What a Nanobody Needs at a Site on Neuromedin U

A loop proline stands out at this site: four side chains of the starting nanobody gather around it. It belongs to the target, a bacterial protein annotated as Neuromedin U. Every structure here is computed, and the effect of each mutation is likewise inferred from prediction, with nothing measured.

Target sequence: MRTLPGVIGLLMLLPAISQADEPDAIEKATNPLHLSTSVAVQDYYTPELYGSDRHTNDTLFRATVPVAANDWVPVPQILRMTVPLATRPQPQGYSTGLGDINLFDIFLLKQDGVRIGVGPLITASTASEDELGSGKWQAGLSAIVMKSTPQWMAGTLVQWQKSFAGDDARRDVETATFQPIVIYKLPQGWYLRTSGIWSFNRENDDYYIPVGLGGGRAWKMGGNVVSAFIEPQWTVAHQGDGVPKFTLFAGVSIVM

Starting nanobody: QVQLQESGGGLVQPGGSLRLSCTASESLRYVYSMGWYRQISGKERELVARIRDSGGPTDYSDSVKGRFTITRDNTKNTVYLQMNSLKRGDTAVYYCNAYLDLFYASYGIWGQGTQVTVSS

Computed backbone of the complex, before any changes:
């Protein structure tokens, strides 16, 4: 069994002395509609694809910034930027480098009980090599709904995006995703999680449906919350070649 | 599973010609590029020629420019390598490659290889 690339050092943050208050820390660390500044490093490692024994990896650097309601926009907003460091197969070996940068802006329309947000997204054609991105600039929409209780949090993020510019020699892109998110809260800041992203190619009928079950922990560090998690995900249905069979998803975050 | 099958290799005298062909076992959806690589004994596999689509951009190694020509027939899922003015240094196993631009990941697939031997 070869060592897994791309999952180095991120687990070194495992558990310092913790002042974790269980549900509050878990909620702050896992609710994508929580109005706090955060940074995260996450990794998706896919050791095998349908139709190939090749692997892929995405290390995602994410930052999230809230914007308060103001005279121009009377609801809060959440901006998230994702910078991927991607690894993809080449004819000989692998290439690693910058992928396509994504930014979304969510307008938080409802904040009590059920939290609801909608907003635009853009994906820039910033990949450093052809295999690391689509070659296309894309724009689209996001919608997210989340509900939390002291014992669990559940909801979904739905996205759609379509190419509008880029390399004419590359295929047009239209993608819909559905990401069900469930967190089950446990004592001392531990939690169970599932967050597989169900992905549908709207240009041809290819799709894949990963379903995961993992766990993590959140704890307070001063005025911040730190979290780490690991979530194995299995593709339970798919159509087309080159989609993941299995993915190990892991990450760490600081919410300020 | 998509597979590539090469043909056209063999023994030829210096200055001679060969035409390699590579056909996919079934239609290659979303093929980004097809090409030929070769492995000279004791060396790593190296690019010989690559073509992105029928009539599209081509890429040749310096050692074969002007002597080799790659063409691609998308209706037959086939790529051809016309090798003219062959030299002893062209002796190698030649591998067909296809690179797929797919929904989640782009990746390459390889043929089994065909031997080309240039000797007097």
């Amino acid at each position: 069994m070869r060592t897994l690339p791309g999952v180095i050092g991120l687990l070194m943050l495992l558990p310092a002395i913790s002042q974790a208050d269980e549900p509050d820390a878990i909620e702050k660390a896992t609710n994508p509609l929580h109005l706090s500044t955060s940074v995260a490093v996450q990794d998706y490692y896919t050791p095998e694809l349908y139709g190939s024994d090749r692997h892929t990896n995405d290390t995602l650097f994410r930052a999230t910034v809230p914007v308060a309601a103001n005279d121009w926009v009377p609801v809060p907003q959440i901006l998230r930027m994702t910078v991927p460091l991607a690894t993809r197969p080449q004819p000989q070996g692998y290439s690693t480098g910058l992928g396509d940068i994504n930014l979304f802006d969510i307008f938080l329309l409802k904040q009590d009980g059920v939290r609801i947000g909608v907003g635009p997204l853009i994906t820039a054609s910033t990949a450093s090599e052809d295999e690391l991105g689509s070659g296309k600039w894309q724009a689209g929409l996001s919608a997210i709904v989340m509900k939390s209780t002291p014992q669990w949090m559940a909801g979904t993020l739905v996205q759609w995006q379509k190419s509008f510019a880029g390399d004419d020699a590359r295929r047009d892109v239209e993608t819909a995703t559905f990401q069900p998110i469930v967190i089950y809260k446990l004592p001392q800041g531990w939690y169970l999680r599932t967050s597989g992203i169900w992905s549908f190619n709207r240009e041809n009928d290819d799709y894949y449906i990963p379903v995961g079950l993992g766990g993590g922990r959140a704890w307070k560090m001063g005025g911040n919350v730190v979290s780490a998690f690991i979530e194995p995900q299995w593709t339970v249905a798919h159509q087309g070649d080159g989609v993941p069979k299995f993915t190990l998803f892991a990450g760490v975050s600081i919410v300020m | 599973q998509v597979q590539l099958q090469e043909s056209g290799g063999g023994l030829v005298q210096p200055g001679g010609s060969l035409r390699l062909s590579c056909t996919a076992s079934e239609s290659l959806r979303y093929v980004y590029s097809m090409g030929w690589y070769r492995q000279i004994s004791g060396k790593e596999r190296e690019l010989v020629a690559r073509i992105r689509d029928s009539g599209g951009p081509t890429d040749y190694s310096d050692s074969v420019k002007g002597r080799f020509t790659i063409t691609r027939d998308n209706t037959k899922n086939t790529v051809y390598l016309q090798m003219n003015s062959l030299k002893r240094g062209d002796t190698a196993v030649y591998y067909c490659n296809a690179y797929l631009d797919l929904f989640y990941a782009s990746y390459g697939i390889w043929g089994q290889g065909t031997q080309v031997t240039v000797s007097s």

Numbering runs sequentially along each chain, not by an antibody scheme. The proline is target Pro91, touched by binder Tyr37, Asn97, Tyr99 and Trp110. Binder positions 28 to 32 lie in CDR1, 52 in CDR2, and 97 to 108 in CDR3. Each step mutates the incumbent, the best design so far.

Step 1. The binder takes glutamate in place of Tyr99, lysine in place of Asp101 and glutamate in place of Ala105. Frankly, the prediction looks like a long way backward. No reliable pose emerges. Tyr99 had lain against target Gln90, Pro91 and Glu131, where a carboxylate might be repelled, and Asp101 had formed a salt bridge with target Arg170. With three charges altered together, the cause is uncertain.

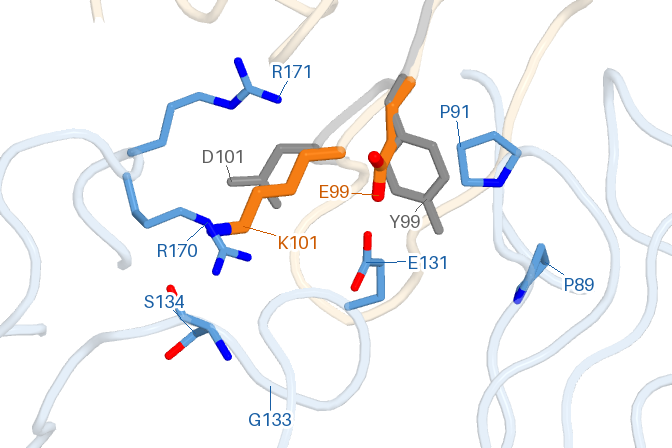
Glutamate in place of Tyr99 and lysine in place of Asp101, overlaid on the earlier pose near target Pro91, Glu131 and Arg170, with old side chains gray, new ones orange and target residues blue. These views use one predicted model apiece and draw its polar contacts as dashes; the text goes by what most predictions agree on, which may be fewer bonds.

Step 2. With phenylalanine in place of Tyr30 and arginine in place of Ser106, predicted binding trails the incumbent's by far. The variant cannot be placed with confidence. Phenylalanine lacks the hydroxyl of Tyr30, which had hydrogen-bonded to target Asn204. Ser106 had only grazed target Pro89 and Arg170, and a long cation may be unwelcome there.

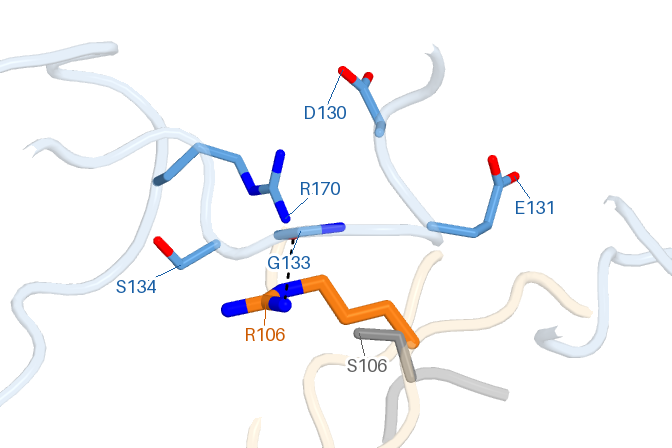
Arginine in place of Ser106, near target Asp130, Glu131 and Arg170.

Step 3. Given isoleucine in place of both Tyr30 and Leu100, the binder seems, in the model, to bind much less strongly. Again no trustworthy pose forms. Isoleucine cannot make the side-chain hydrogen bond to target Asn204. Leu100 had no steady target contact, though branching nearer the backbone could reshape CDR3.

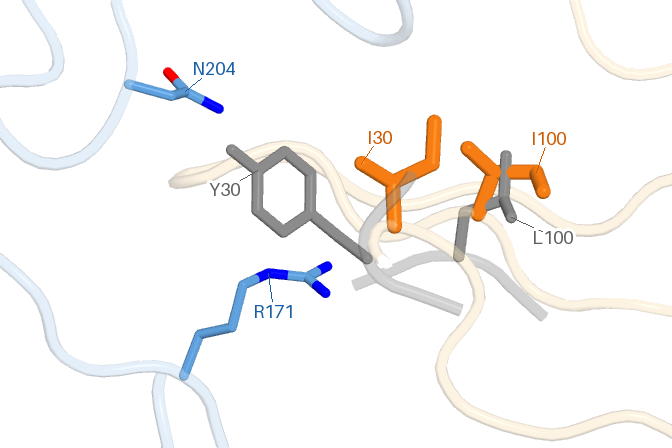
Isoleucine in place of Tyr30 and Leu100, overlaid on the earlier pose near target Arg171 and Asn204.

Step 4. The binder is modified with tryptophan in place of Tyr30, glutamate in place of Tyr99 and glutamine in place of Phe103, and its predicted affinity falls steeply. The pose is unresolved. Phe103 had covered target Thr175, Ser199, Phe200, Asn201, Asp206 and Tyr208, a broad surface that glutamine probably fills poorly. The other two mutations may contribute.

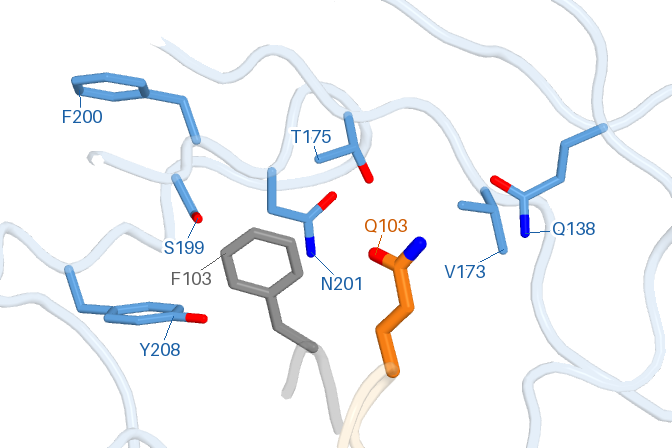
Glutamine in place of Phe103, overlaid on the earlier pose near target Thr175, Phe200 and Tyr208.

Step 5. With leucine in place of Tyr32, phenylalanine in place of Tyr99 and phenylalanine in place of Gly108, predicted affinity rises above the incumbent's. Leu32 keeps the contact with target Arg170. Phe99 still meets target Glu131 but gives up a hydrogen bond to the Pro89 backbone and its packing on Gln90 and Pro91. Phe108 now covers those three residues, which glycine did not engage. Aromatic rings stack well on proline, a plausible but unisolated source of the gain. All three mutations carry forward.

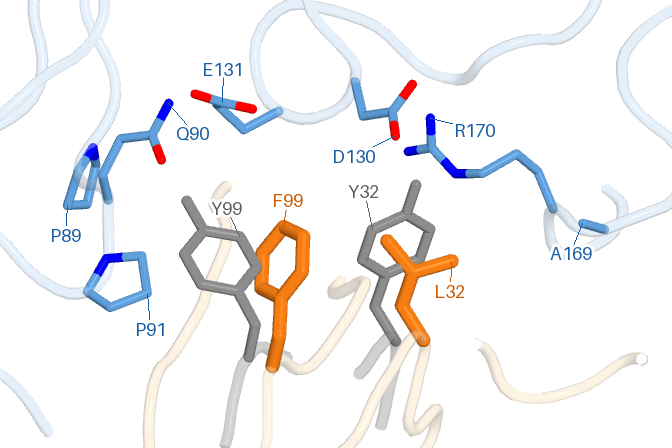
Phenylalanine in place of Tyr99 and leucine in place of Tyr32, near target Pro91, Glu131 and Arg170.

Step 6. The binder takes glycine in place of Arg52 and proline in place of Phe103. In the prediction, this looks like a setback. The salt bridge from Arg52 to target Asp130 disappears. Pro103 leaves the surface around target Phe200 and Tyr208 for Gly242 and Val243, the pose shifts, and binder Tyr104 loses its hydrogen bond to target Thr56. New CDR1 contacts apparently do not compensate.

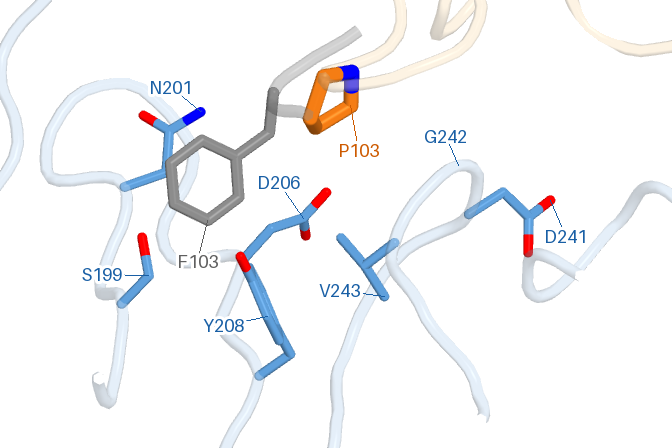
Proline in place of Phe103, near target Tyr208, Gly242 and Val243.

Step 7. With tryptophan in place of Leu32, tyrosine in place of Ser106 and threonine in place of Phe108, modelled binding lags the incumbent's. Trp32 reaches target Ala169, Arg170 and Arg171, and Tyr106 meets Glu131, Gly133 and Ser134. But Thr108 only brushes target Pro91 and Glu131, while binder Asp101 loses its salt bridge and Tyr104 its bond to target Thr56. Added bulk seems not to repay those losses.

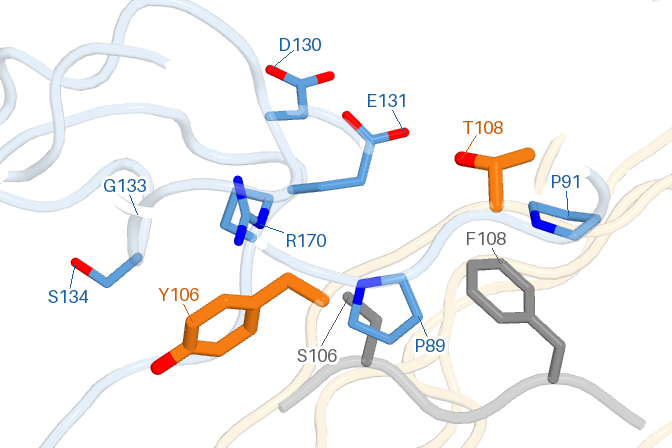
Tyrosine in place of Ser106 and threonine in place of Phe108, near target Pro91, Glu131 and Ser134.

Step 8. Given glutamate in place of Ala105 and aspartate in place of Phe108, the binder is predicted to bind far less strongly. No dependable pose remains. Ala105 had made a backbone hydrogen bond with target Gly242, an approach that may leave little room for glutamate. Aspartate is a poor substitute for a ring lying on target Pro89 and Pro91.

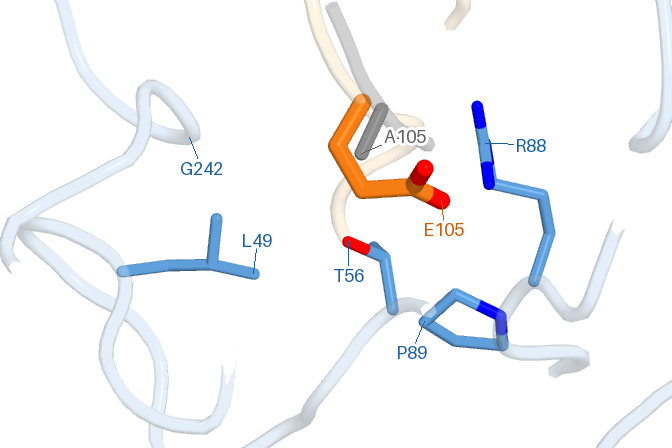
Glutamate in place of Ala105, near target Leu49, Arg88 and Gly242.

Step 9. The binder is modified with asparagine in place of Tyr30 and lysine in place of Asp101, and its predicted affinity rises sharply. Asn30 rests on target Arg171, as Tyr30 does in the incumbent. Lys101 abandons the salt bridge with target Arg170 and packs on Glu131, although it sits near the like-charged Arg88. Binder Leu32 gains target Asp130 and Glu131, and framework Tyr37 gains Gln92. A better fit against the acidic pair may explain this, but neither mutation is isolated. Both carry forward; evidently Lys101, also present in step 1, can be accommodated.

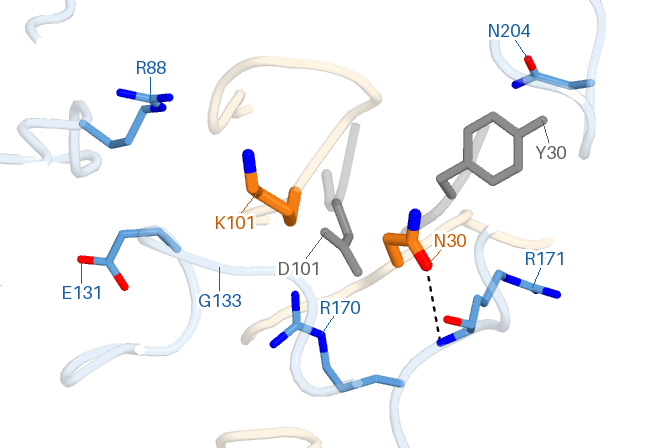
Lysine in place of Asp101 and asparagine in place of Tyr30, near target Arg88, Glu131 and Arg171.

Step 10. With tyrosine in place of both Asn30 and Leu32, predicted affinity sinks far below the incumbent's. Tyr30 lies on target Asn204 instead of Arg171. Tyr32 gains a hydrogen bond to target Asp130 but loses Glu131. In CDR3, Phe103 parts from target Thr175 and Tyr104 stops packing on Arg88, so these larger CDR1 rings may unsettle the neighboring loop.

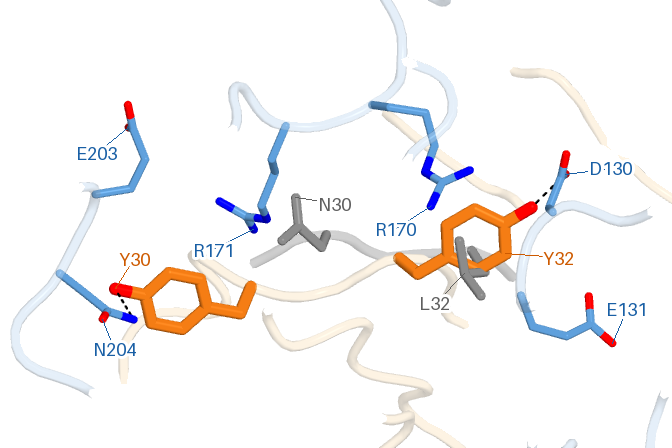
Tyrosine in place of Leu32 and Asn30, near target Asp130, Arg170 and Asn204.

Step 11. The binder takes isoleucine in place of Leu28, aspartate in place of Arg29 and glycine in place of Arg52. The computed result looks like a major retreat. Leu28 and Arg29 had only skimmed target Arg171; Ile28 withdraws, while Asp29 forms a salt bridge with it. Position 52 has no steady contact before or after. Yet CDR3 loosens: Asn97 leaves target Pro91, Leu102 leaves Asp241, and Tyr104 loses its backbone hydrogen bond to Arg88. Contacts at the mutated positions do not explain the drop.

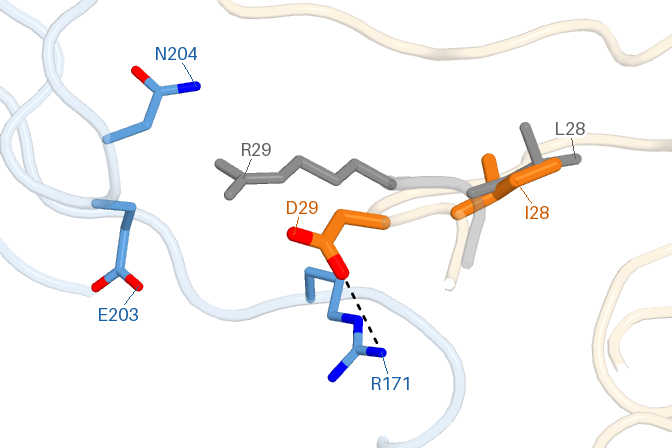
Aspartate in place of Arg29 and isoleucine in place of Leu28, near target Arg171 and Asn204.

Step 12. With glycine in place of Arg52, isoleucine in place of Tyr104 and leucine in place of Tyr107, predicted binding falls far short of the incumbent's. No convincing pose is found. Tyr104 had nestled among target Leu49, Thr56, Arg88, Tyr208, Val243 and Pro244, hydrogen-bonding to Thr56. Tyr107 had bonded to the backbone of target Gly51. Aliphatic side chains offer neither ring nor hydroxyl, though Gly52 may share the blame.

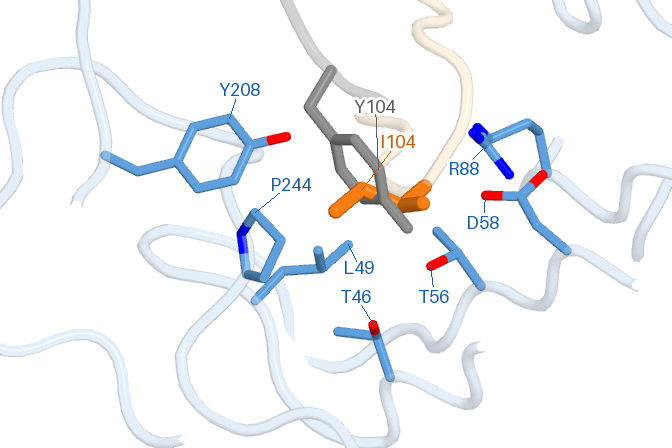
Isoleucine in place of Tyr104, overlaid on the earlier pose near target Leu49, Thr56 and Tyr208.

Step 13. Given leucine in place of Arg29 and phenylalanine in place of Leu32, the binder appears in the model to bind much more weakly. Position 29 still only grazes target Arg171. Phe32 keeps target Asp130 and Arg170 but loses Glu131, while binder Tyr104 stops packing on target Arg88 and Ser106 loses its bond to the Pro89 backbone. The echo of step 10 suggests that a ring fits poorly at 32.

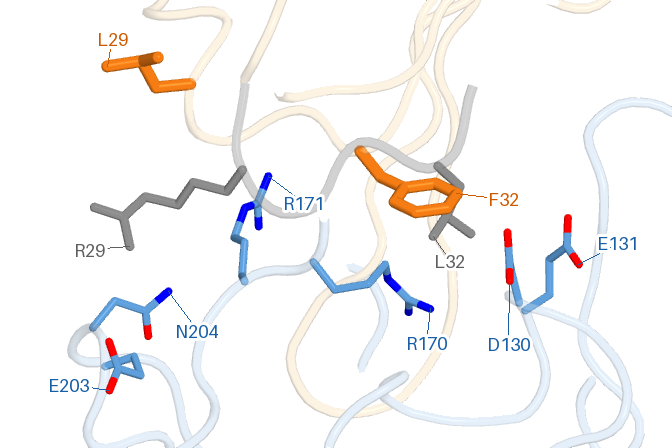
Phenylalanine in place of Leu32 and leucine in place of Arg29, near target Glu131, Arg170 and Arg171.

Step 14. The binder is modified with isoleucine in place of Leu28 and aspartate in place of Arg29, and its predicted affinity rises. Ile28 has no steady contact, and Asp29 barely reaches target Arg171, perhaps easing charge repulsion. Binder Ala105 gains packing on target Gly242 and Phe103 loses Tyr207, so contacts explain little. Both mutations carry forward. This variant differs from step 11 only in keeping Arg52, which implicates the glycine in that drop.

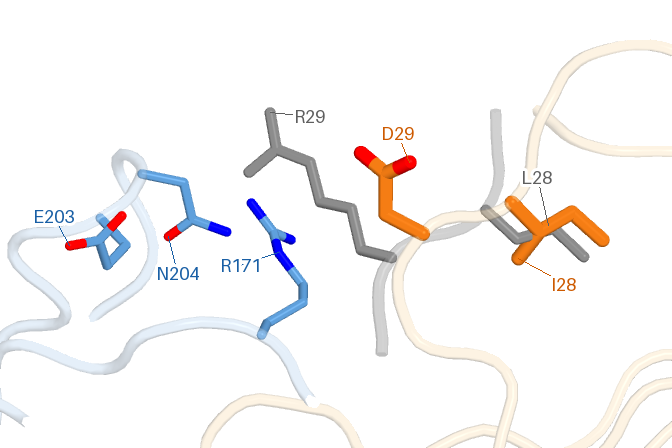
Aspartate in place of Arg29 and isoleucine in place of Leu28, near target Arg171 and Asn204.

The step 14 design is the best overall, predicted to bind far better than the start. It carries Ile28, Asp29, Asn30, Leu32, Phe99, Lys101 and Phe108.

Final nanobody: QVQLQESGGGLVQPGGSLRLSCTASESIDNVLSMGWYRQISGKERELVARIRDSGGPTDYSDSVKGRFTITRDNTKNTVYLQMNSLKRGDTAVYYCNAFLKLFYASYFIWGQGTQVTVSS

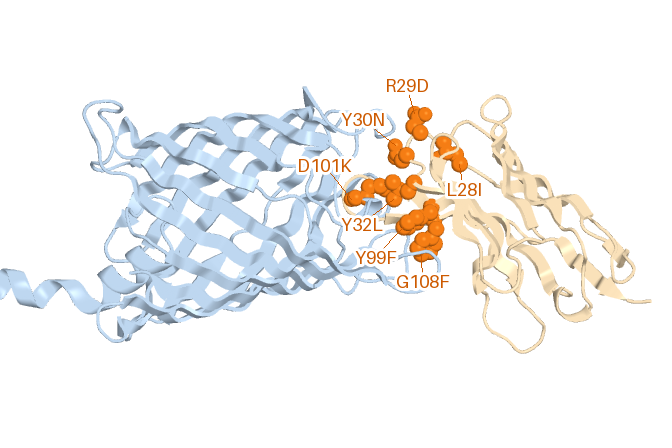
The whole final complex, with the target pale blue, the binder pale orange and side chains that differ from the start as orange spheres.

For this target, the predictions favor an aromatic CDR3: Phe103 across target Phe200 and Tyr208, Tyr104 bonded to Thr56 and Arg88, Tyr107 at Gly51, and Phe99 and Phe108 on Pro91. Small side chains at binder 105 and 106 accompany hydrogen bonds to the backbones of target Gly242 and Pro89. Around target Asp130 and Glu131, they favor compact Leu32, Lys101 and Arg52, whose salt bridge to Asp130 is present in the final model. Near target Arg171, they favor small polar residues at binder 29 and 30.

They disfavor glycine at 52, rings at 32, acids at 99, 105 and 108, and loss of the CDR3 aromatics. Only the glycine is isolated by a direct comparison; the other cautions rest on mutations made in combination.